# Design review: a nanobody against Eubacteriales acylphosphatase

Target, acylphosphatase from Eubacteriales: MNRYFIKVYGRVQGVGFRFNTEYLADHFSLTGWVKNCDDGTVEIEAQGQEDDIEAFKIKIQQGNRFIKVKDVYLKKIDVLYEEKSFRIIY

Starting nanobody (VHH, 124 residues): QVQLQESGGGLVQAGGSLRLSCTTSGFTSNNYIMSWFRQAPGEEREFVGAIYVITGFTDYADSVKGRFTISRDNAKNTFYLQMNSLKTEDTAVYYCAKIGLMGAVNEPEDYDYWGQGTQVTVSS

This is the structural model for those sequences.
Amino acid sequence: MNRYFIKVYGRVQGVGFRFNTEYLADHFSLTGWVKNCDDGTVEIEAQGQEDDIEAFKIKIQQGNRFIKVKDVYLKKIDVLYEEKSFRIIY
Amino acid sequence: QVQLQESGGGLVQAGGSLRLSCTTSGFTSNNYIMSWFRQAPGEEREFVGAIYVITGFTDYADSVKGRFTISRDNAKNTFYLQMNSLKTEDTAVYYCAKIGLMGAVNEPEDYDYWGQGTQVTVSS
């Protein structure tokens, strides 16, 4: 069980990235949150099994024809106990 | 070839300030994260803080928040660590380091390039 803070740079706001992130987090059974930031980035906290998190990290960076992930800032952070869902926050 | 060189270390009294520099060369883009680590004798390297170069985003270890500031001089390819309100616990060799964007910034094993280090000694 590991938790990461992820700050995502690129064409990632207004292009469905937060909804794609939520979908992938649910698919990989991760808990946490995703939000748009005033600086044009998206911030994510994601928690789950290491293999699932590694797959999640790869998938969110792949993007699509609208989502263009340029770079990520990644930091391992403390696990939160009793977190049960992944949510888009505002 | 990427190269990193720290400077500005020395002896300083507790409560004092010191500014470290990290001079960089061989970087072909601004798309990277630069970090400071420190290592006290007998300890593992400890994350101090990071700056994402292209945006200026900074982050810090809890132990130094509010006392240390990372900044950059774009014209000179130089990064700074401003250390204020120094404590004896801040005594260490300080390293600058460069990570690729897939590594966790607070995991030393994820870093490809390290400087040689500069000694900071804080006396009481």

The site centers on the target strand running from Asp71 to Lys76, with Lys7 and Tyr9 on another strand. The nanobody's CDR1 and CDR2 meet target Lys7, Tyr9, Asp71, Tyr73 and Lys75, while CDR3 lies along Tyr73 to Lys76 and reaches Gln61. Numbering is sequential along each chain and follows no antibody scheme. All structures and binding changes are computed by a model, not measured. Each candidate is made from, and compared with, the incumbent, the best design so far.

1. Y52L/D59G is predicted to bind far more weakly. In the incumbent, binder Tyr52 rests against target Tyr9 and hydrogen-bonds to Asp71, while binder Asp59 hydrogen-bonds to target Tyr73 and forms a salt bridge with Lys75. Neither replacement has a polar side chain, and the candidate has no reliable pose. The loss cannot be assigned to either mutation alone.

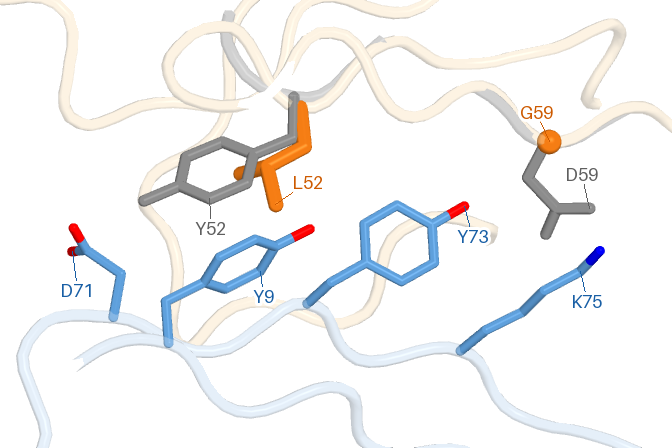
Y52L/D59G laid onto the incumbent's pose, with old side chains in gray, new in orange, and target Tyr9, Asp71, Tyr73 and Lys75 in blue. In every panel, a dashed line is a polar contact in that particular model; the discussion ignores those that don't recur across predictions.

2. A104E is predicted to be severely damaging. Binder Ala104, in CDR3, sits against target Leu74, and with glutamate there the model cannot place the nanobody confidently. A carboxylate may be costly to bury beside that hydrophobic side chain.

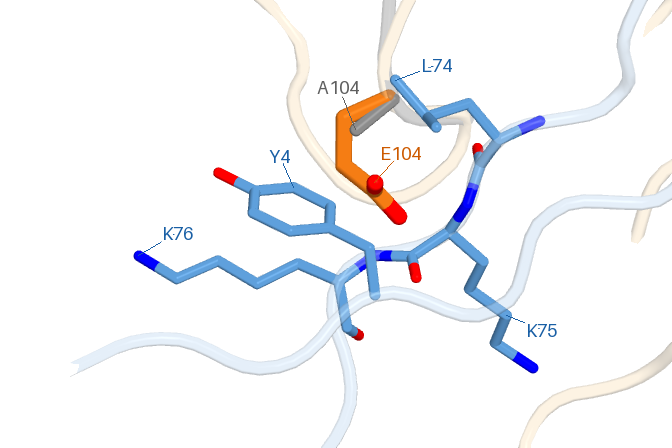
A104E overlaid on the incumbent's pose, near target Tyr4, Leu74, Lys75 and Lys76.

3. N106W is far inferior by the score. In CDR3, Asn106 lies against target Lys75 and Lys76 and hydrogen-bonds to the Lys76 backbone. No dependable complex emerges with tryptophan, whose large ring probably cannot reproduce this close polar fit.

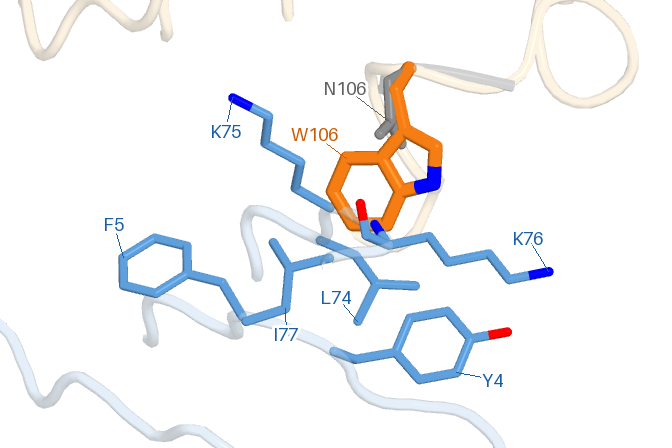
N106W placed on the incumbent's pose, with target Tyr4, Phe5 and Leu74 to Ile77.

4. N106G is predicted to impair binding greatly. Glycine removes the side chain that meets target Lys75 and Lys76, and the pose is again uncertain. Excess bulk is evidently not the only hazard here: the asparagine itself seems to contribute.

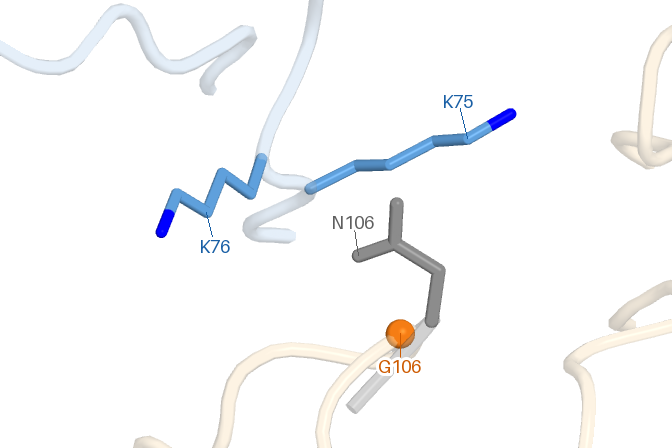
N106G beside target Lys75 and Lys76.

5. N106S is predicted to be harmful, though less so than tryptophan or glycine. Serine is polar like asparagine, but may be too short to reach the target's Lys76 backbone. Without a trustworthy pose, that explanation stays tentative.

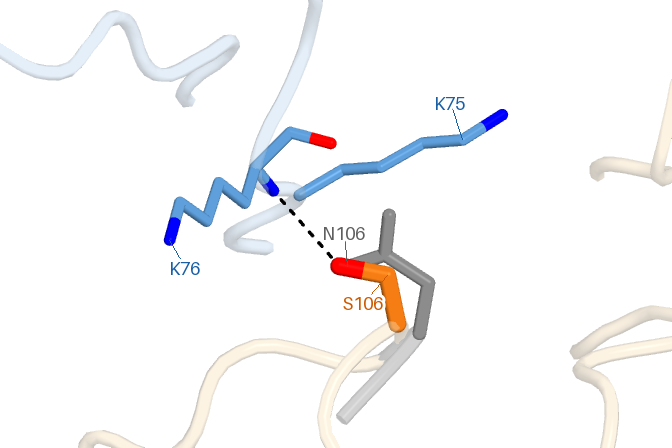
N106S with target Lys75 and Lys76.

6. With D59I, the nanobody is predicted to bind much more weakly. Isoleucine can replace neither the hydrogen bond to target Tyr73 nor the salt bridge to Lys75, and no convincing pose results. Nonpolar bulk appears to be a poor substitute for this CDR2 carboxylate.

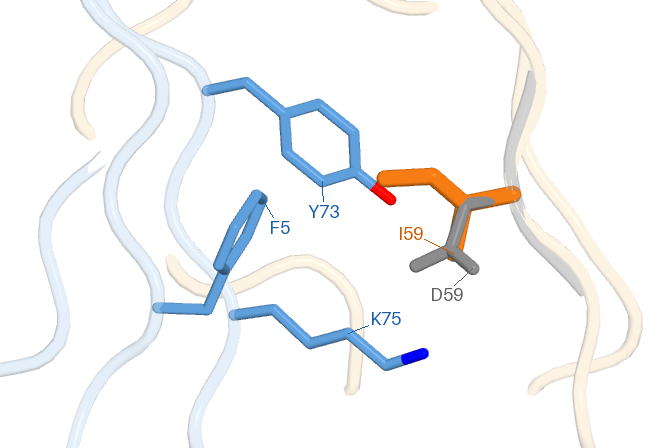
D59I laid onto the incumbent's pose, near target Phe5, Tyr73 and Lys75.

7. F57M is predicted to be very harmful. Phe57 of CDR2 lies against target Lys7 and Tyr73, whereas the methionine candidate cannot be positioned reliably. A flat, rigid ring plausibly covers the lysine's aliphatic stem and the tyrosine better than a flexible chain does.

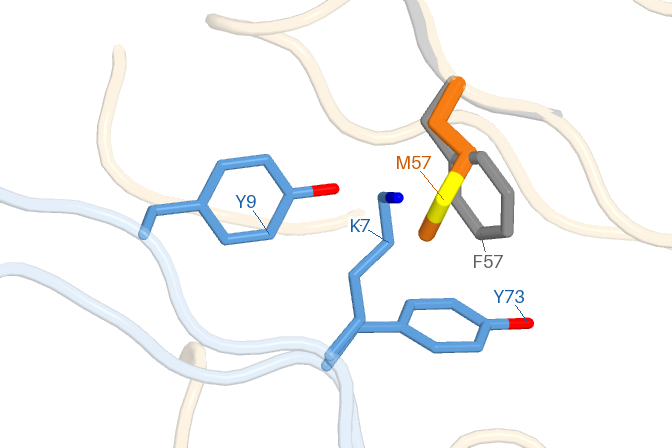
F57M overlaid on the incumbent's pose, with target Lys7, Tyr9 and Tyr73.

8. G103K is predicted to bind far more tightly. Both glycine and lysine only graze target Leu74, though neighboring binder Met102 gains a contact with target Val72. The lysine's own contacts do not explain the gain; replacing a flexible glycine may steady CDR3. This candidate becomes the incumbent.

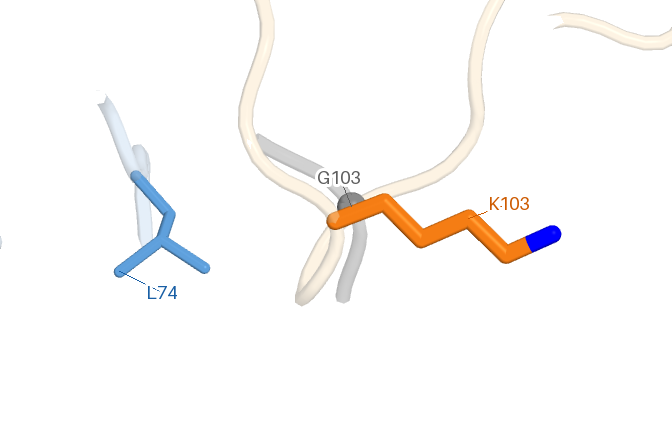
G103K beside target Leu74.

9. A104Y is predicted to improve binding. Where alanine touches only target Leu74, binder Tyr104 also meets target Tyr4 and Lys76 and hydrogen-bonds to the helical residues Glu54 and Lys57. Tyrosine seems to suit this spot by covering nonpolar surface with its ring while extending a hydroxyl to charged partners. The mutation is carried forward with G103K.

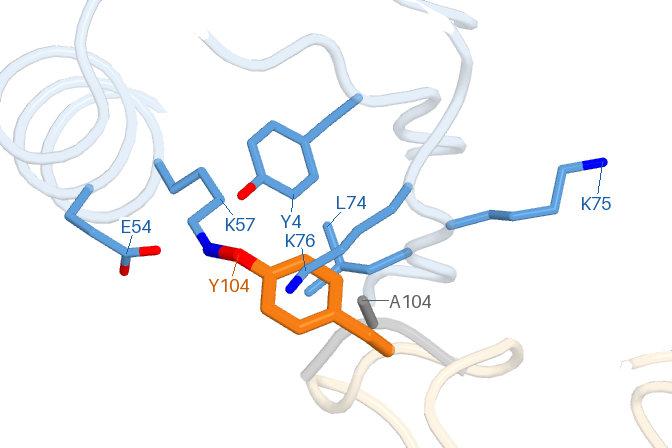
A104Y among target Tyr4, Glu54, Lys57 and Leu74 to Lys76.

10. V105G is predicted to be highly damaging. Val105 of CDR3 nestles against target Tyr73 and Lys75 and makes a backbone-to-backbone hydrogen bond with Leu74. The candidate adopts a different pose, in which the Gly105 backbone bonds to target Arg65. Valine, which favors extended backbones, may keep the loop aligned with the strand.

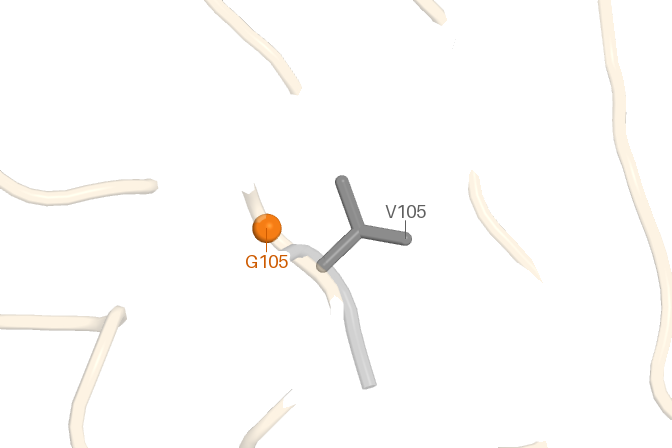
V105G with the old binder laid onto the new pose, and no target residue near enough to draw.

11. Y52A/E107Y is much inferior by the score. Binder Ala52 gives up the contact with target Tyr9 and the hydrogen bond to Asp71. Tyr107, in CDR3, still touches target Lys76 but lacks the glutamate's salt bridge, and binder Met102 loses a backbone hydrogen bond with target Val72. Either mutation, or both, could be responsible.

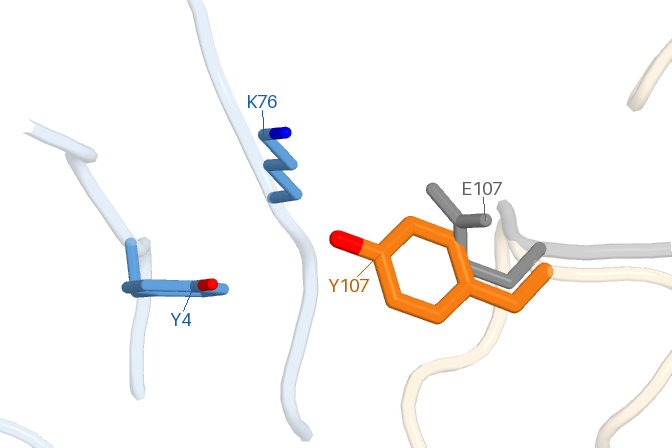
E107Y near target Tyr4 and Lys76.

12. M102G/E107V is predicted to be advantageous. Binder Gly102 keeps the backbone bond with target Val72 but sheds methionine's packing against Gln61 and Val72. Binder Val107 stays against target Lys76 without the salt bridge. These losses do not explain the gain, and neither mutation can be credited separately, but the methionine and the salt bridge look dispensable. Both mutations join the incumbent.

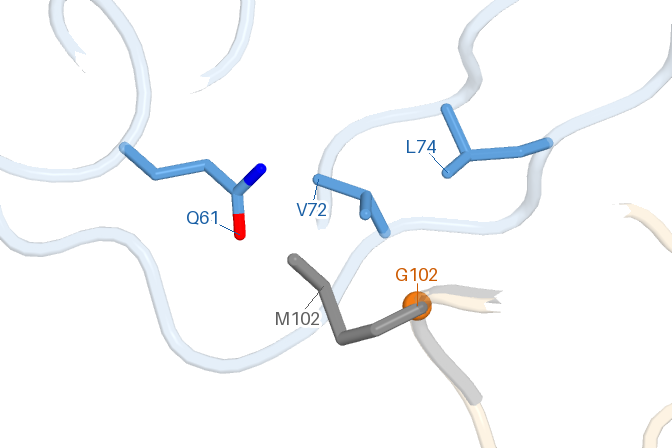
M102G with target Gln61, Val72 and Leu74.

13. V105W is predicted to impair binding severely. Valine's fit against target Tyr73 and Lys75 gives way to an unresolved pose. The indole is probably too large to let the binder backbone approach target Leu74.

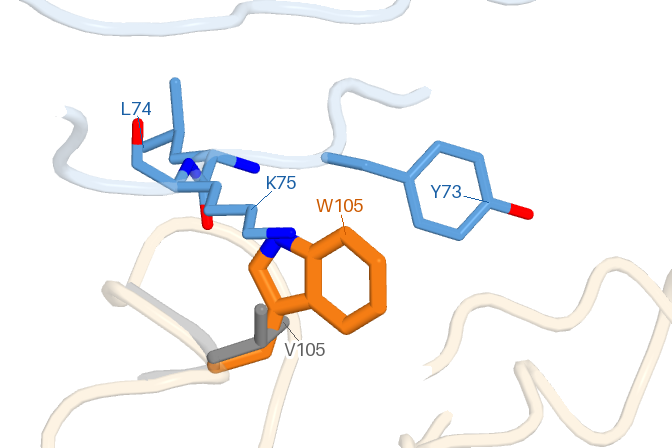
V105W beside target Tyr73, Leu74 and Lys75.

14. V105G, now made in the updated incumbent, is predicted to bind far more weakly. This time the backbone bond with target Leu74 survives, but the packing against Tyr73 and Lys75 disappears. Binder Asn31, Leu101 and Gly102 also lose their respective interactions with target Asp71, Tyr73 and Val72, suggesting that the valine side chain helps seat the wider interface.

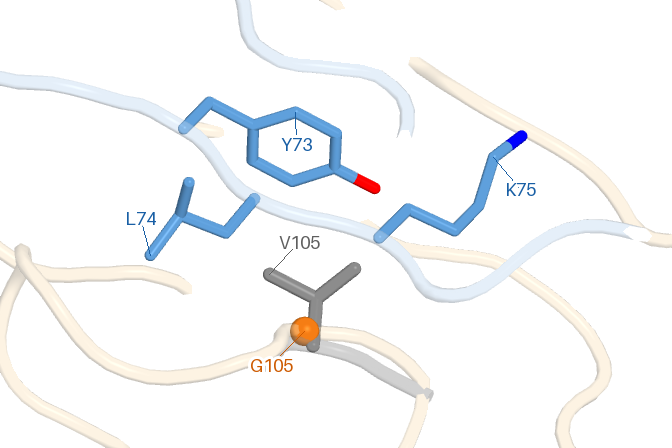
V105G with target Tyr73, Leu74 and Lys75.

15. D59N is predicted to be strongly damaging. Asparagine preserves aspartate's size and could still hydrogen-bond to target Tyr73, but it cannot form the salt bridge with Lys75, and the pose becomes unreliable. Together with D59I, this points to a need for the negative charge.

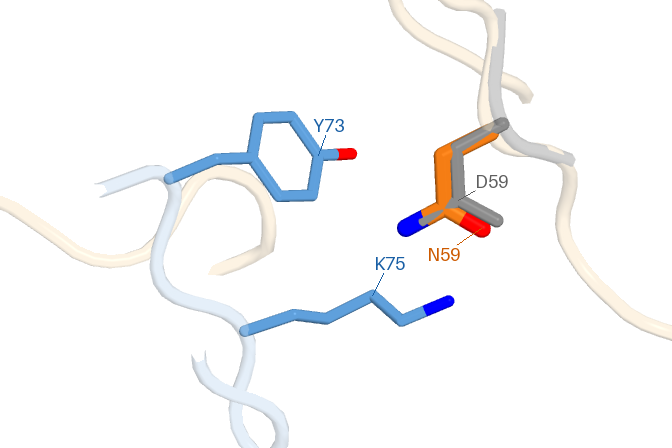
D59N laid onto the incumbent's pose, beside target Tyr73 and Lys75.

16. T55S/Y104A is far inferior by the score. Binder Ala104 still touches target Tyr4, Leu74 and Lys75, but loses Lys76 and the hydrogen bonds to Glu54 and Lys57. In CDR2, Ser55 trades threonine's contact with target Tyr9 for a hydrogen bond to Asp71. Binder Tyr52 shifts from target Tyr9 to the Asp71–Tyr73 stretch, where binder Asn31 and Ile33 lose contacts. Candidate 9 suggests that removing the tyrosine causes some of the loss, while the share of T55S is unknown.

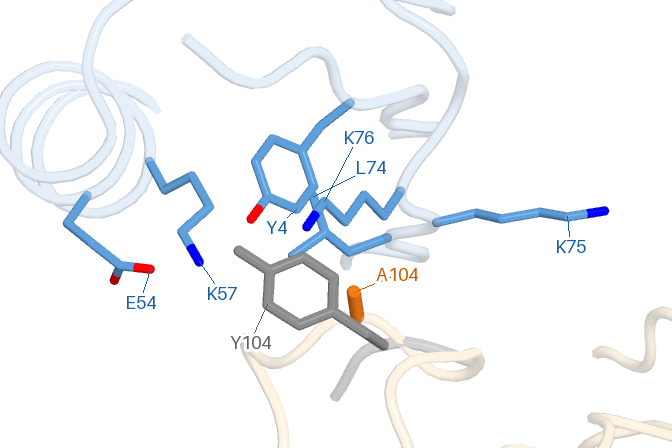
Y104A among target Tyr4, Glu54, Lys57 and Leu74 to Lys76.

17. Y52R is predicted to be very harmful. Arginine keeps the contact with target Tyr9 and adds a salt bridge to Asp71. However, binder Asn31 loses its bond to that aspartate, and binder Leu101 and Gly102 lose their interactions with target Tyr73 and Val72. The new charge pair may come at the cost of unsettling the other loops.

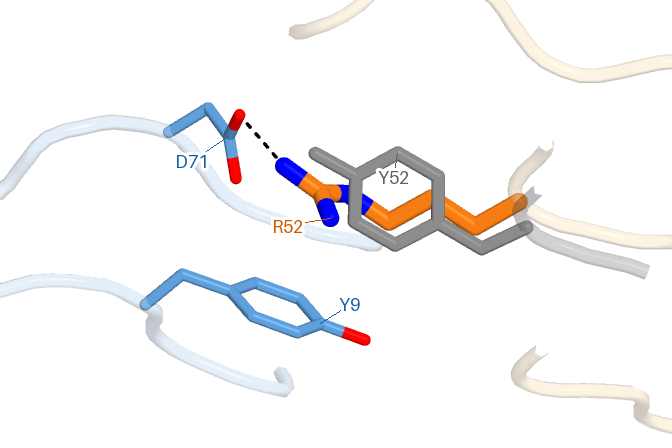
Y52R near target Tyr9 and Asp71.

18. N31S is predicted to bind more weakly. Asn31 of CDR1 hydrogen-bonds to target Asp71, whereas serine, presumably too short, makes no consistent contact. Binder Tyr52 picks up a bond to that aspartate, but binder Leu101 leaves target Tyr73 and binder Gly102 loses its backbone bond with target Val72.

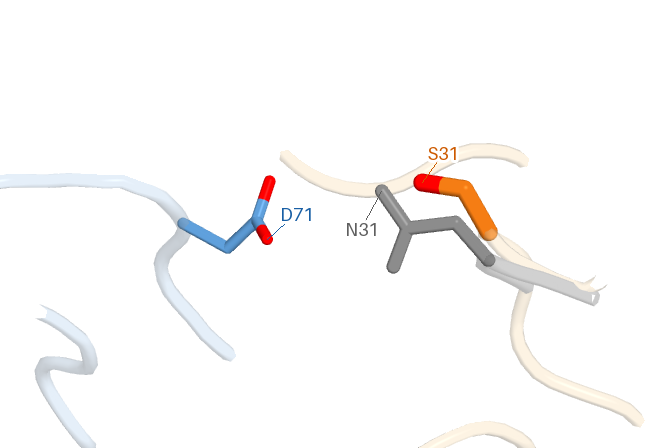
N31S with target Asp71.

19. N106D is predicted to impair binding greatly. Aspartate retains the contacts with target Lys75 and Lys76, including the hydrogen bond to the backbone, so local contacts do not explain the result. Elsewhere, binder Tyr104 and Val107 leave target Lys76, binder Leu101 moves from target Tyr73 to Tyr9, and binder Phe47 meets target Lys75. Binder Asp62 also approaches the like-charged target Asp78. This rearrangement may outweigh any attraction to the lysines.

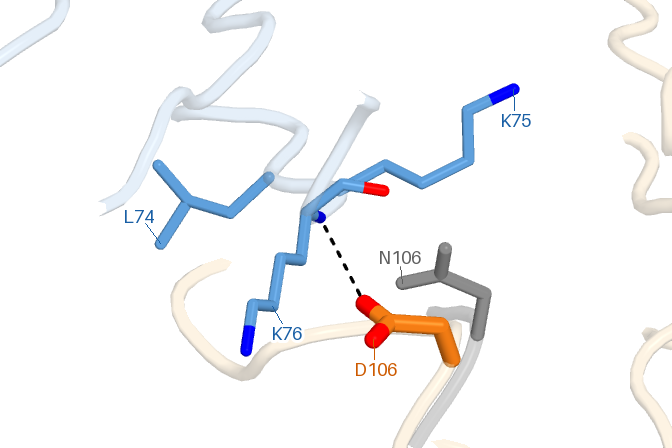
N106D beside target Leu74, Lys75 and Lys76.

The best design overall is candidate 12, which carries M102G/G103K/A104Y/E107V. Its interface is modelled with confidence, and it is predicted to bind far more tightly than the start.

Final sequence: QVQLQESGGGLVQAGGSLRLSCTTSGFTSNNYIMSWFRQAPGEEREFVGAIYVITGFTDYADSVKGRFTISRDNAKNTFYLQMNSLKTEDTAVYYCAKIGLGKYVNVPEDYDYWGQGTQVTVSS

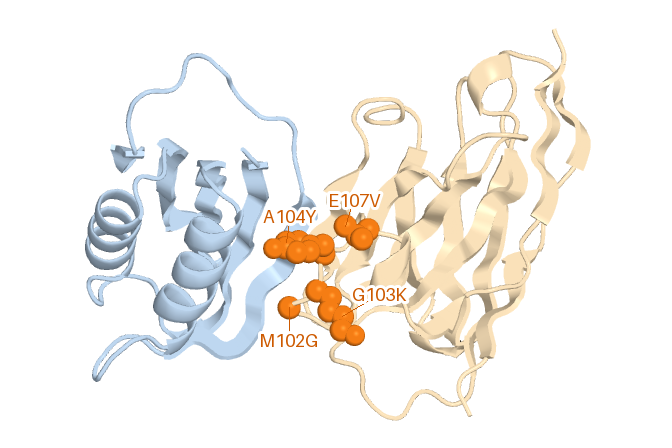
The final complex, with the target in pale blue, the binder in pale orange and side chains that differ from the start as orange spheres.

The predictions favor a binder whose CDR3 pairs with the target strand, through backbone bonds from binder positions 102 and 105 to target Val72 and Leu74. Along that loop, they prefer lysine over glycine at 103, a tyrosine at 104 that reaches target Glu54 and Lys57, a compact branched valine at 105 and a neutral asparagine at 106. Positions 102 and 107 appear more adaptable, accepting glycine and valine together.

In the other loops, the predictions favor an acidic Asp59 facing target Tyr73 and Lys75, aromatic rings at binder positions 52 and 57 over target Tyr9, Lys7 and Tyr73, and an asparagine at binder position 31 reaching target Asp71. They disfavor neutralizing binder position 59, placing acids at 104 or 106, and putting glycine or tryptophan at 105 or 106. A nearby opposite charge is not reason enough for a mutation, since both Y52R and N106D offer one and are predicted to bind far more weakly.